# Shaping a minibinder against a bacterial glutamyl-tRNA amidotransferase

The target was a bacterial glutamyl-tRNA amidotransferase, or possibly a single domain of one. The site was a largely helical surface that mixed small and hydrophobic side chains with charged ones, and the binder was a 75-residue miniprotein.

Target sequence: MLYESLKKDMLSARKNKESEKVVWFSSLIGELQRTGAKEFEDAQVITLIKKNIESLKENLKGGSGHEAIQREIEFLSAYLPQQMSEAELKAAVEALVAGGATQMKAVMMGLQSQYGGRYDGKVASGIVKEALSKLA

Starting binder: MGDAIDFFVDFIIEKLEEAEKQGKLPEELKELADDLYKLQKIVADEDVFDSPPYKKYRKNRHLFVEFIVKYEASQ

Computed backbone of the complex, before any changes:
């Protein structure tokens, strides 16, 4: 599982004295662990990774540290699954609705269960709202 | 208290202190380190991730990382 891979890779980075990665792993794992949970679904880890990447991209608008920021973004991105295209996401939403999911919560839960981490939640919610509006 | 963020803060502080003993710690990083010391003290606070010291750490993390890499390469 992704969380266990992060812990294993952090220990490896520490053993190999890769201090840059130790900082990056420790920060990510610390943010997860402060929720009080002992185990984490891959979707939870992916959501946090995406939030970290978004924050780092905002930091690129600053005037310094761009190379280190880029390396961290690349490091985090390597843990993300292949992202769905908008067309793939629309097709998945339509399949869920055709299968009987007629409420926003049910469609979003179905997307999370089948495709968690492979799509942007804001993009997905917009697509779901449009699909459900057609059910009149 | 074996949380990864507690270990992480201690790791960075250790490197900053090593560098300071050698006269290799830039003044800008000394000023930023105040937030790390605050984080080190906020161990039991469940709102640490929304705290001003943590937000400032997140914004400046790359500066600590760049320093540590350069410092270790010089050792």

The structures and the changes in binding described here were all computed, not measured.

In the starting model, the binder's first helix lay along the target's V22, V23, S26 and I29. A binder loop reached the target's G30, E31 and R34, and the third helix ran across target V23, W24 and S27 toward N52 and I69. Every substitution was made in the binder, on the current lead, which at first was the starting design.

## The third helix and its polar partners

In the first trial, F7E/R58N was predicted to make the binder much looser than the starting design. The complex could no longer be placed with confidence, so only the old contacts offered clues. Binder F7, in the first helix, had rested against target R14 and V22, while R58, in the third, had made a salt bridge to target E31 and a hydrogen bond to N52. Glutamate is a poor partner for valine, and asparagine is short and uncharged, so either change could have been responsible.

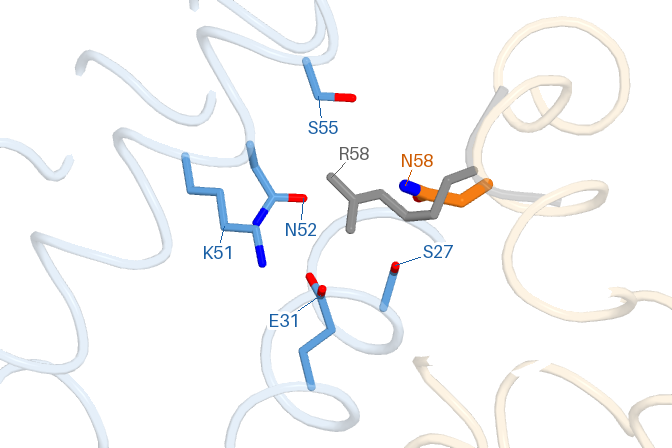
R58N beside target S27, E31, K51, N52 and S55, with the old side chain in gray, the new one in orange and the target's residues in blue. Throughout, dashed lines are the polar contacts of just the one model drawn; the text counts only contacts that most of the models share.

V43D/H62I/E72N left the modelled hold on the target far weaker, again without a reliable pose. On the third helix, binder H62 had lain against target G65 and I69, and binder E72 had hydrogen-bonded to target S19. The binder's V43, in a loop, had no steady partner on the target, although a charge there might have disturbed the binder's own fold. The three effects could not be separated.

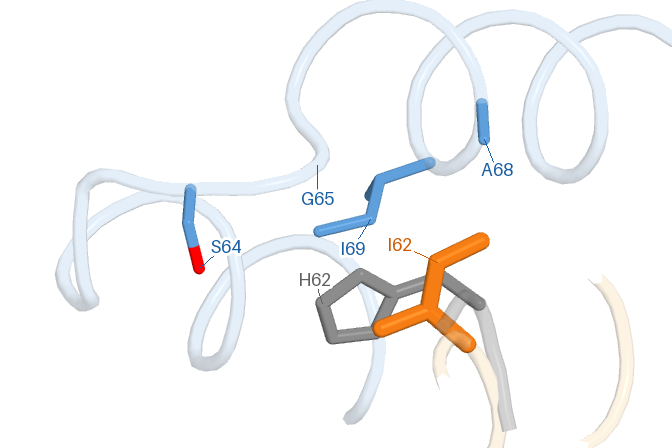
H62I near target S64, G65, A68 and I69.

With R58K/Y71F, the binder was predicted to bind more strongly, and it became the current lead. K58 kept the salt bridge to target E31 but lacked arginine's hydrogen bond to target N52 in this model. Binder position 71, also in the third helix, made no consistent contact as tyrosine or phenylalanine. Lysine evidently could supply the charge for E31, but the contacts did not explain the gain.

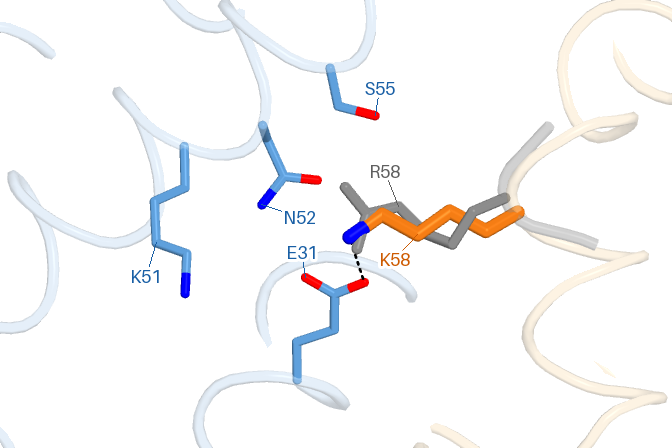
R58K with target E31, K51, N52 and S55.

R61K also tightened predicted binding and was carried forward. Binder R61 had touched target V23 and S27 and formed a salt bridge with target E72. Lysine gave up S27 but kept the other two. As a lone substitution it could take the credit, perhaps because a slimmer side chain fitted more easily while still offering a hydrocarbon stem to the valine and a positive tip to the glutamate.

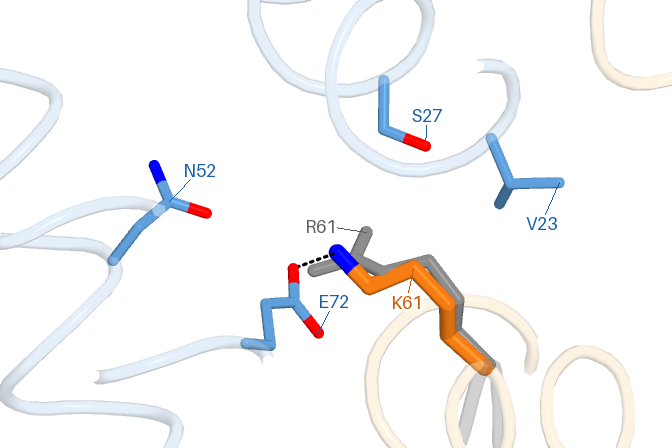
R61K among target V23, S27, N52 and E72.

## The loop and the flanking helices

F49Y/I68G greatly loosened the computed hold relative to the current lead, and no trustworthy pose emerged. Binder F49 had reached from the loop to cover target G30, E31 and R34, whereas I68 had only grazed target S19. The added hydroxyl may have been hard to accommodate, or glycine may have destabilized the third helix, which carried many other contacts.

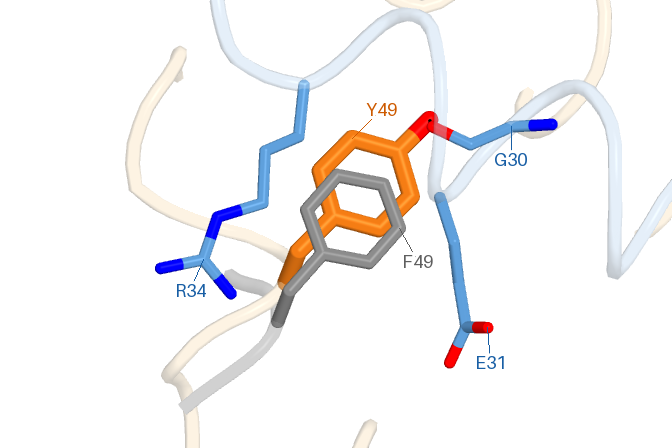
F49Y at target G30, E31 and R34.

The A4G/E66R variant was expected to bind more weakly than the current lead. Binder A4 had nestled against target S26 and I29, with a backbone hydrogen bond to Q33. Glycine merely brushed the surface, and binder D3 now hydrogen-bonded to target Q33 instead. In the third helix, R66 avoided the old glutamate's like-charge approach to target E67 but loosened its contact with target A68. Losing alanine's snug methyl group was a plausible cause, though it was not tested alone.

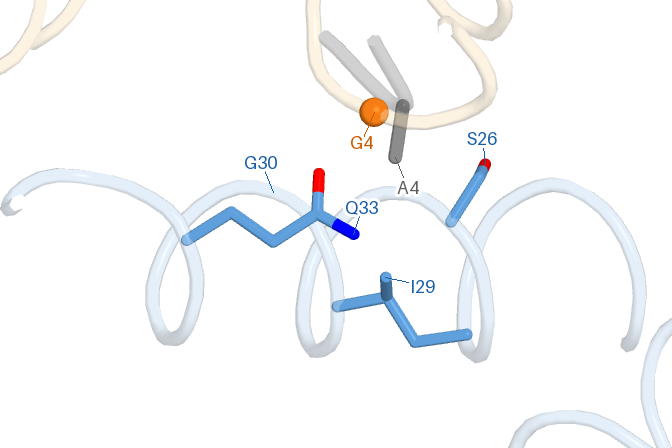
A4G with target S26, I29, G30 and Q33.

F8L/E18A/V69K made for a tighter predicted binder and became the current lead. In the first helix, L8 kept phenylalanine's contacts with target S26 and S27 and added V23, while position 18 stayed clear of the target. In the third, K69 gave up valine's contact with target E20 and sat near the like-charged target R71. Binder K61 also settled against target E72, while I12 left target V23 and F7 left target M10. Leucine's fit was the most appealing explanation, but the gain belonged to the three substitutions together.

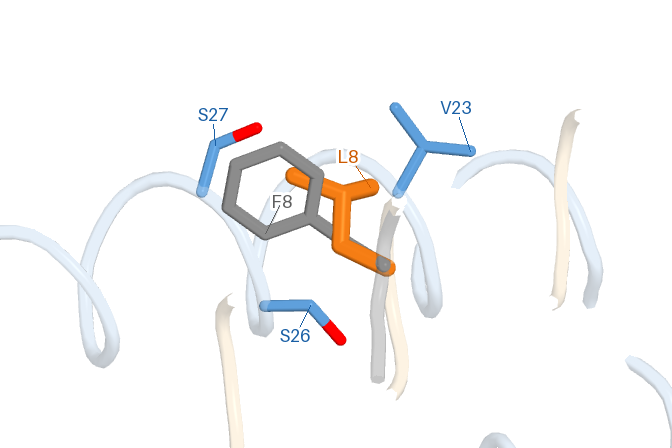
F8L against target V23, S26 and S27.

K59P/E72L left the predicted grip far looser, with the binder's position uncertain. Binder K59 had hydrogen-bonded through its backbone to target N59, and binder E72 to target S19. Leucine cannot make that side-chain bond, while proline lacks a backbone amide hydrogen and tends to distort a helix. This trial alone could not say which mattered.

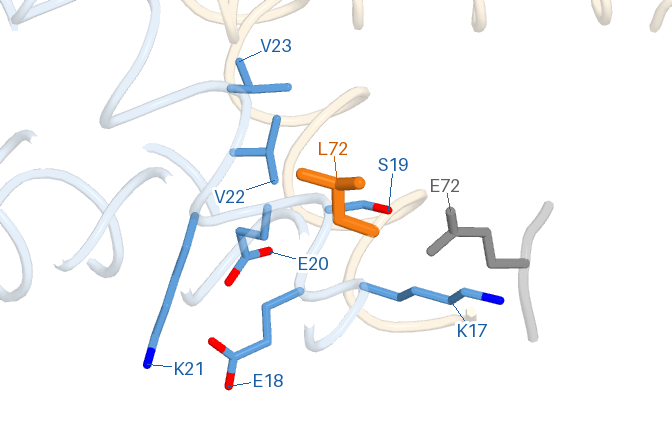
E72L, with the variant laid onto the earlier design's pose, beside target residues K17 through V23.

## Around target S27 and Q33

A4F/F7Y/Y57W was computed to bind more weakly than the current lead. Binder F4 touched target M10, I29 and Q33, but lost S26 and the backbone hydrogen bond. Y7 kept target R14 and lost V22, and W57 traded tyrosine's hydrogen bond to target S27 for contact with V23. Elsewhere, new contacts included a salt bridge from binder D47 to target R34, while binder V65 came off target V23. Three larger side chains seemed to have shifted the interface without improving it.

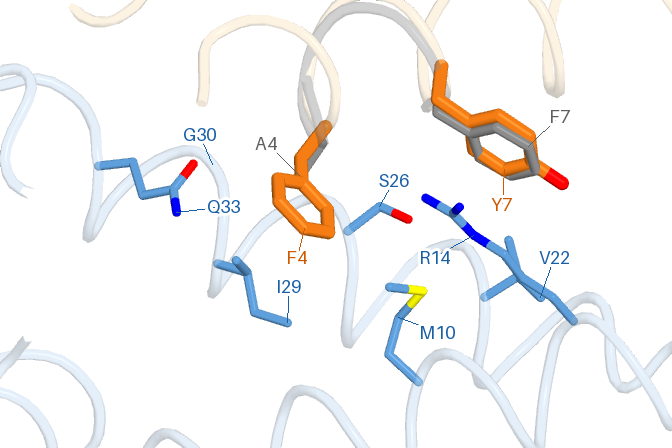
A4F and F7Y with target M10, R14, V22, S26, I29, G30 and Q33.

G2H/P52E/Y57F made the predicted binding neither tighter nor looser, so the current lead stayed. Binder H2 only skimmed target Q33 and R34, and position 52 remained out of contact. F57 lost the hydrogen bond to target S27, and some packing by binder Y54, K61 and V65 also lapsed. The Y57 hydroxyl therefore appeared dispensable, at least in this combination.

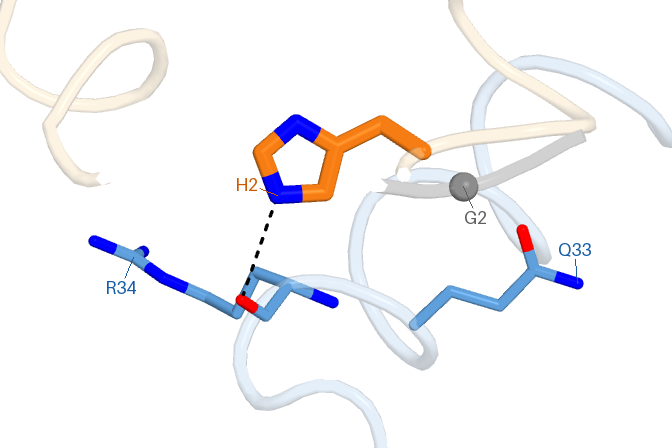
G2H near target Q33 and R34.

D3L left the modelled hold essentially as it was and was not kept. Aspartate and leucine alike only grazed target Q33 from the start of the first helix, probably too lightly for their chemistry to matter.

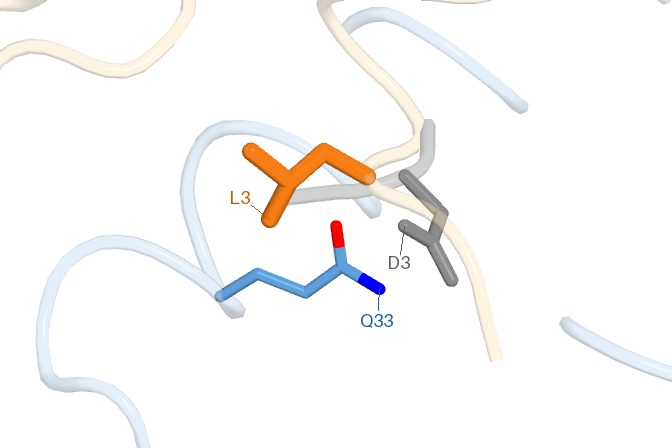
D3L beside target Q33.

## The charged patches at target E20 and E31

The K69R binder was predicted to bind about as strongly as the current lead, which was retained. Arginine gained a salt bridge to target E20 but remained close to target R71. The attraction may have been offset by that repulsion, or weakened by exposure to water.

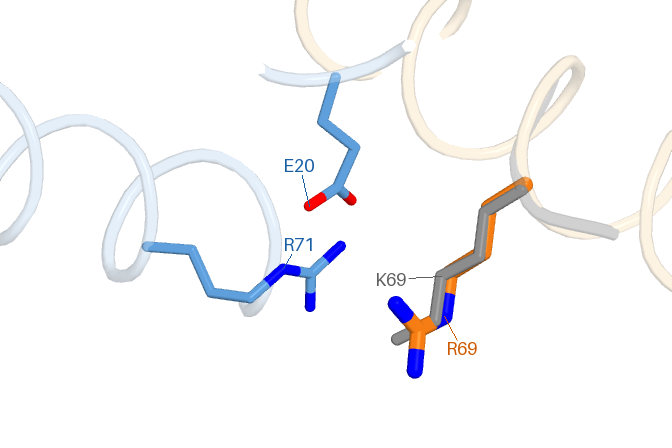
K69R with target E20 and R71.

F7L/F49L likewise made no real predicted difference and was set aside. Binder L7 kept target R14 but lost V22, and L49 kept target E31 and R34 but lost G30. Binder I5 moved onto target G30 and R34, D3 replaced D50 as R34's salt-bridge partner, and L8 lost target S26. Neither ring seemed essential, possibly because neighbors made up the lost contact.

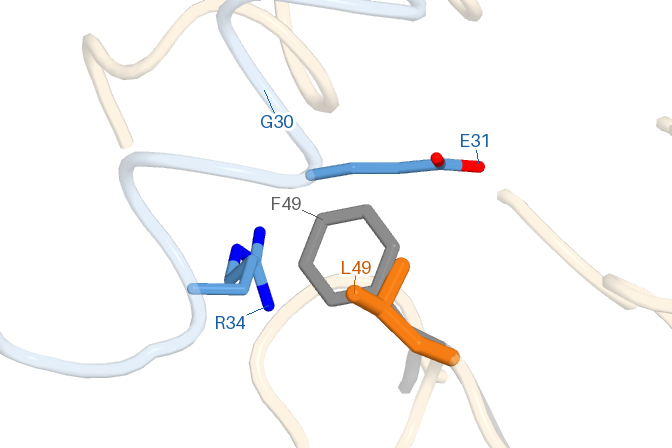
F49L at target G30, E31 and R34.

K15M/F49T/Y54Q left the computed hold about unchanged and did not displace the current lead. Binder position 15 still only brushed target S19. T49 hydrogen-bonded to target E31 and touched K51, while Q54 stayed against E31 without tyrosine's hydrogen bond. Binder I5 and D3 again moved in and D50 lost its bridge, and K58 lost a hydrogen bond to target N52 that it had made in the current lead. Threonine may have taken over as E31's donor. Its acceptance also argued against polarity alone explaining the earlier F49Y/I68G result.

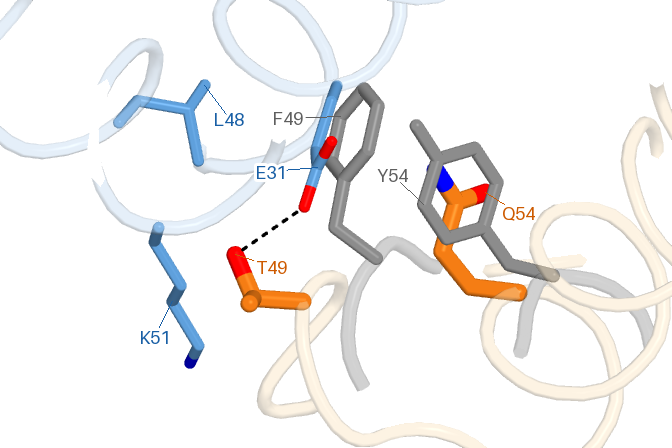
F49T and Y54Q, with the old binder laid onto the new pose, near target E31, L48 and K51.

With F49L/E72L, predicted binding roughly matched the current lead, which again stayed. L49 kept target E31 and R34, binder I5 covered G30, and binder D3 and D6 paired with R34 in place of D50. Binder L72 lost the hydrogen bond to target S19 at no evident cost. That made proline the likelier cause of the K59P/E72L result, and cast some doubt on E72N as the cause in the second trial.

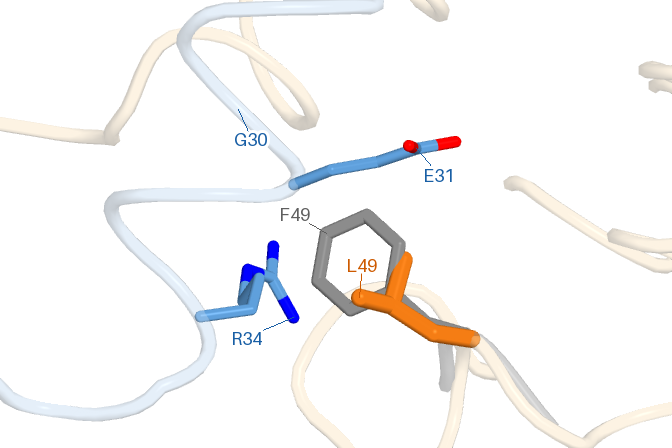
F49L, from the F49L/E72L variant, beside target G30, E31 and R34.

## The first helix and the interface rim

L8Y made the binder far looser than the current lead in the prediction. Tyrosine still touched target S26 and S27 but lost V23, which binder I12 picked up, and binder K61 no longer lay as closely against target E72. These modest shifts did not explain so large a drop. Since earlier leads had carried phenylalanine here, the hydroxyl's extra length or its need for a partner was a more likely problem than the ring alone.

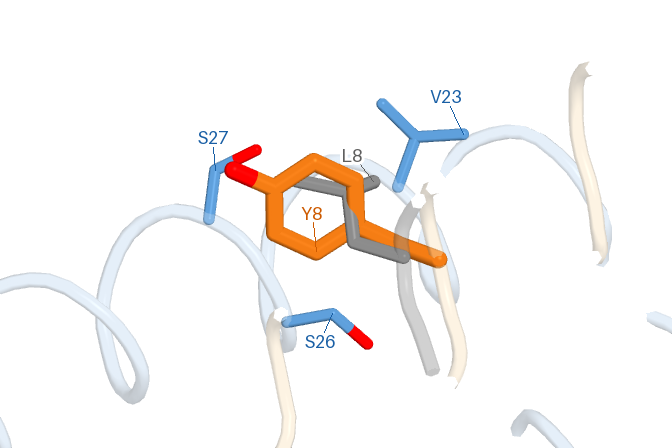
L8Y against target V23, S26 and S27.

M1L/D3E/E66K left the predicted hold about where it was and was not adopted. Binder positions 1 and 3 made only glancing contacts around target Q33. Binder E66 had touched target A68, hydrogen-bonded to its backbone and bridged to target R71, though close to target E67. K66 made no steady contact, so lost attraction and relieved repulsion may have cancelled. This tolerance pointed toward A4G as the main cost in A4G/E66R.

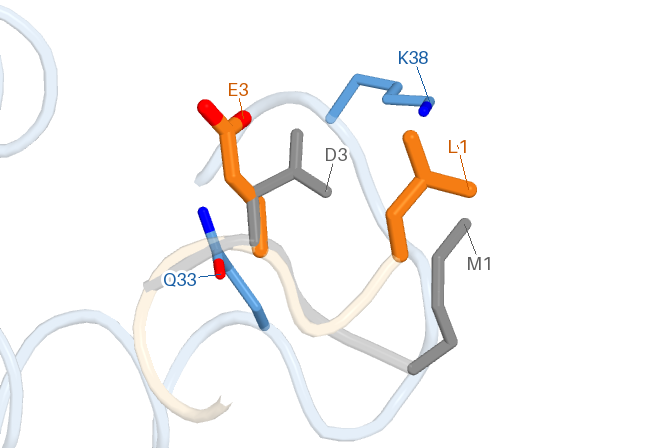
M1L and D3E, with the old binder laid onto the new pose, near target Q33 and K38.

## The whole interface

The best design came from the seventh trial and carried F8L/E18A/R58K/R61K/V69K/Y71F. It had a confidently modelled interface and was predicted to bind far better than the starting design.

Final binder: MGDAIDFLVDFIIEKLEAAEKQGKLPEELKELADDLYKLQKIVADEDVFDSPPYKKYKKNKHLFVEFIKKFEASQ

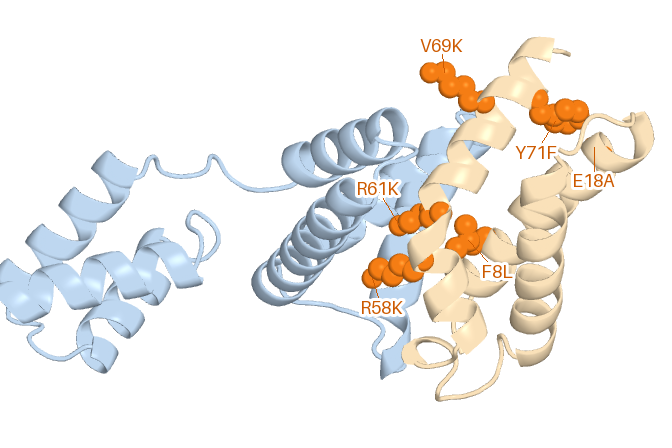
The final complex, with the target in pale blue, the binder in pale orange and the side chains that differ from the start as orange spheres.

The predictions favored compact hydrophobic side chains on the binder's first helix: alanine at 4 against target S26 and I29, and leucine at 8 against V23, S26 and S27. Phenylalanine or leucine served at 7. On the third helix they favored lysine at 58 for target E31 and at 61 for target V23 and E72. Binder F11 and V65 flanked target V23 and H62 met target I69, but F11 and V65 were never varied and H62 never alone.

There was more freedom at binder position 49, which accepted phenylalanine, leucine or threonine, and at the N-terminus and positions 54, 66, 69 and 72. The clearest thing to avoid was tyrosine at 8. With less certainty, because they came in combinations, the predictions also disfavored glycine or a bulky ring at 4, charge at 7 or 43, loss of the positive charge at 58, and proline or glycine within the third helix.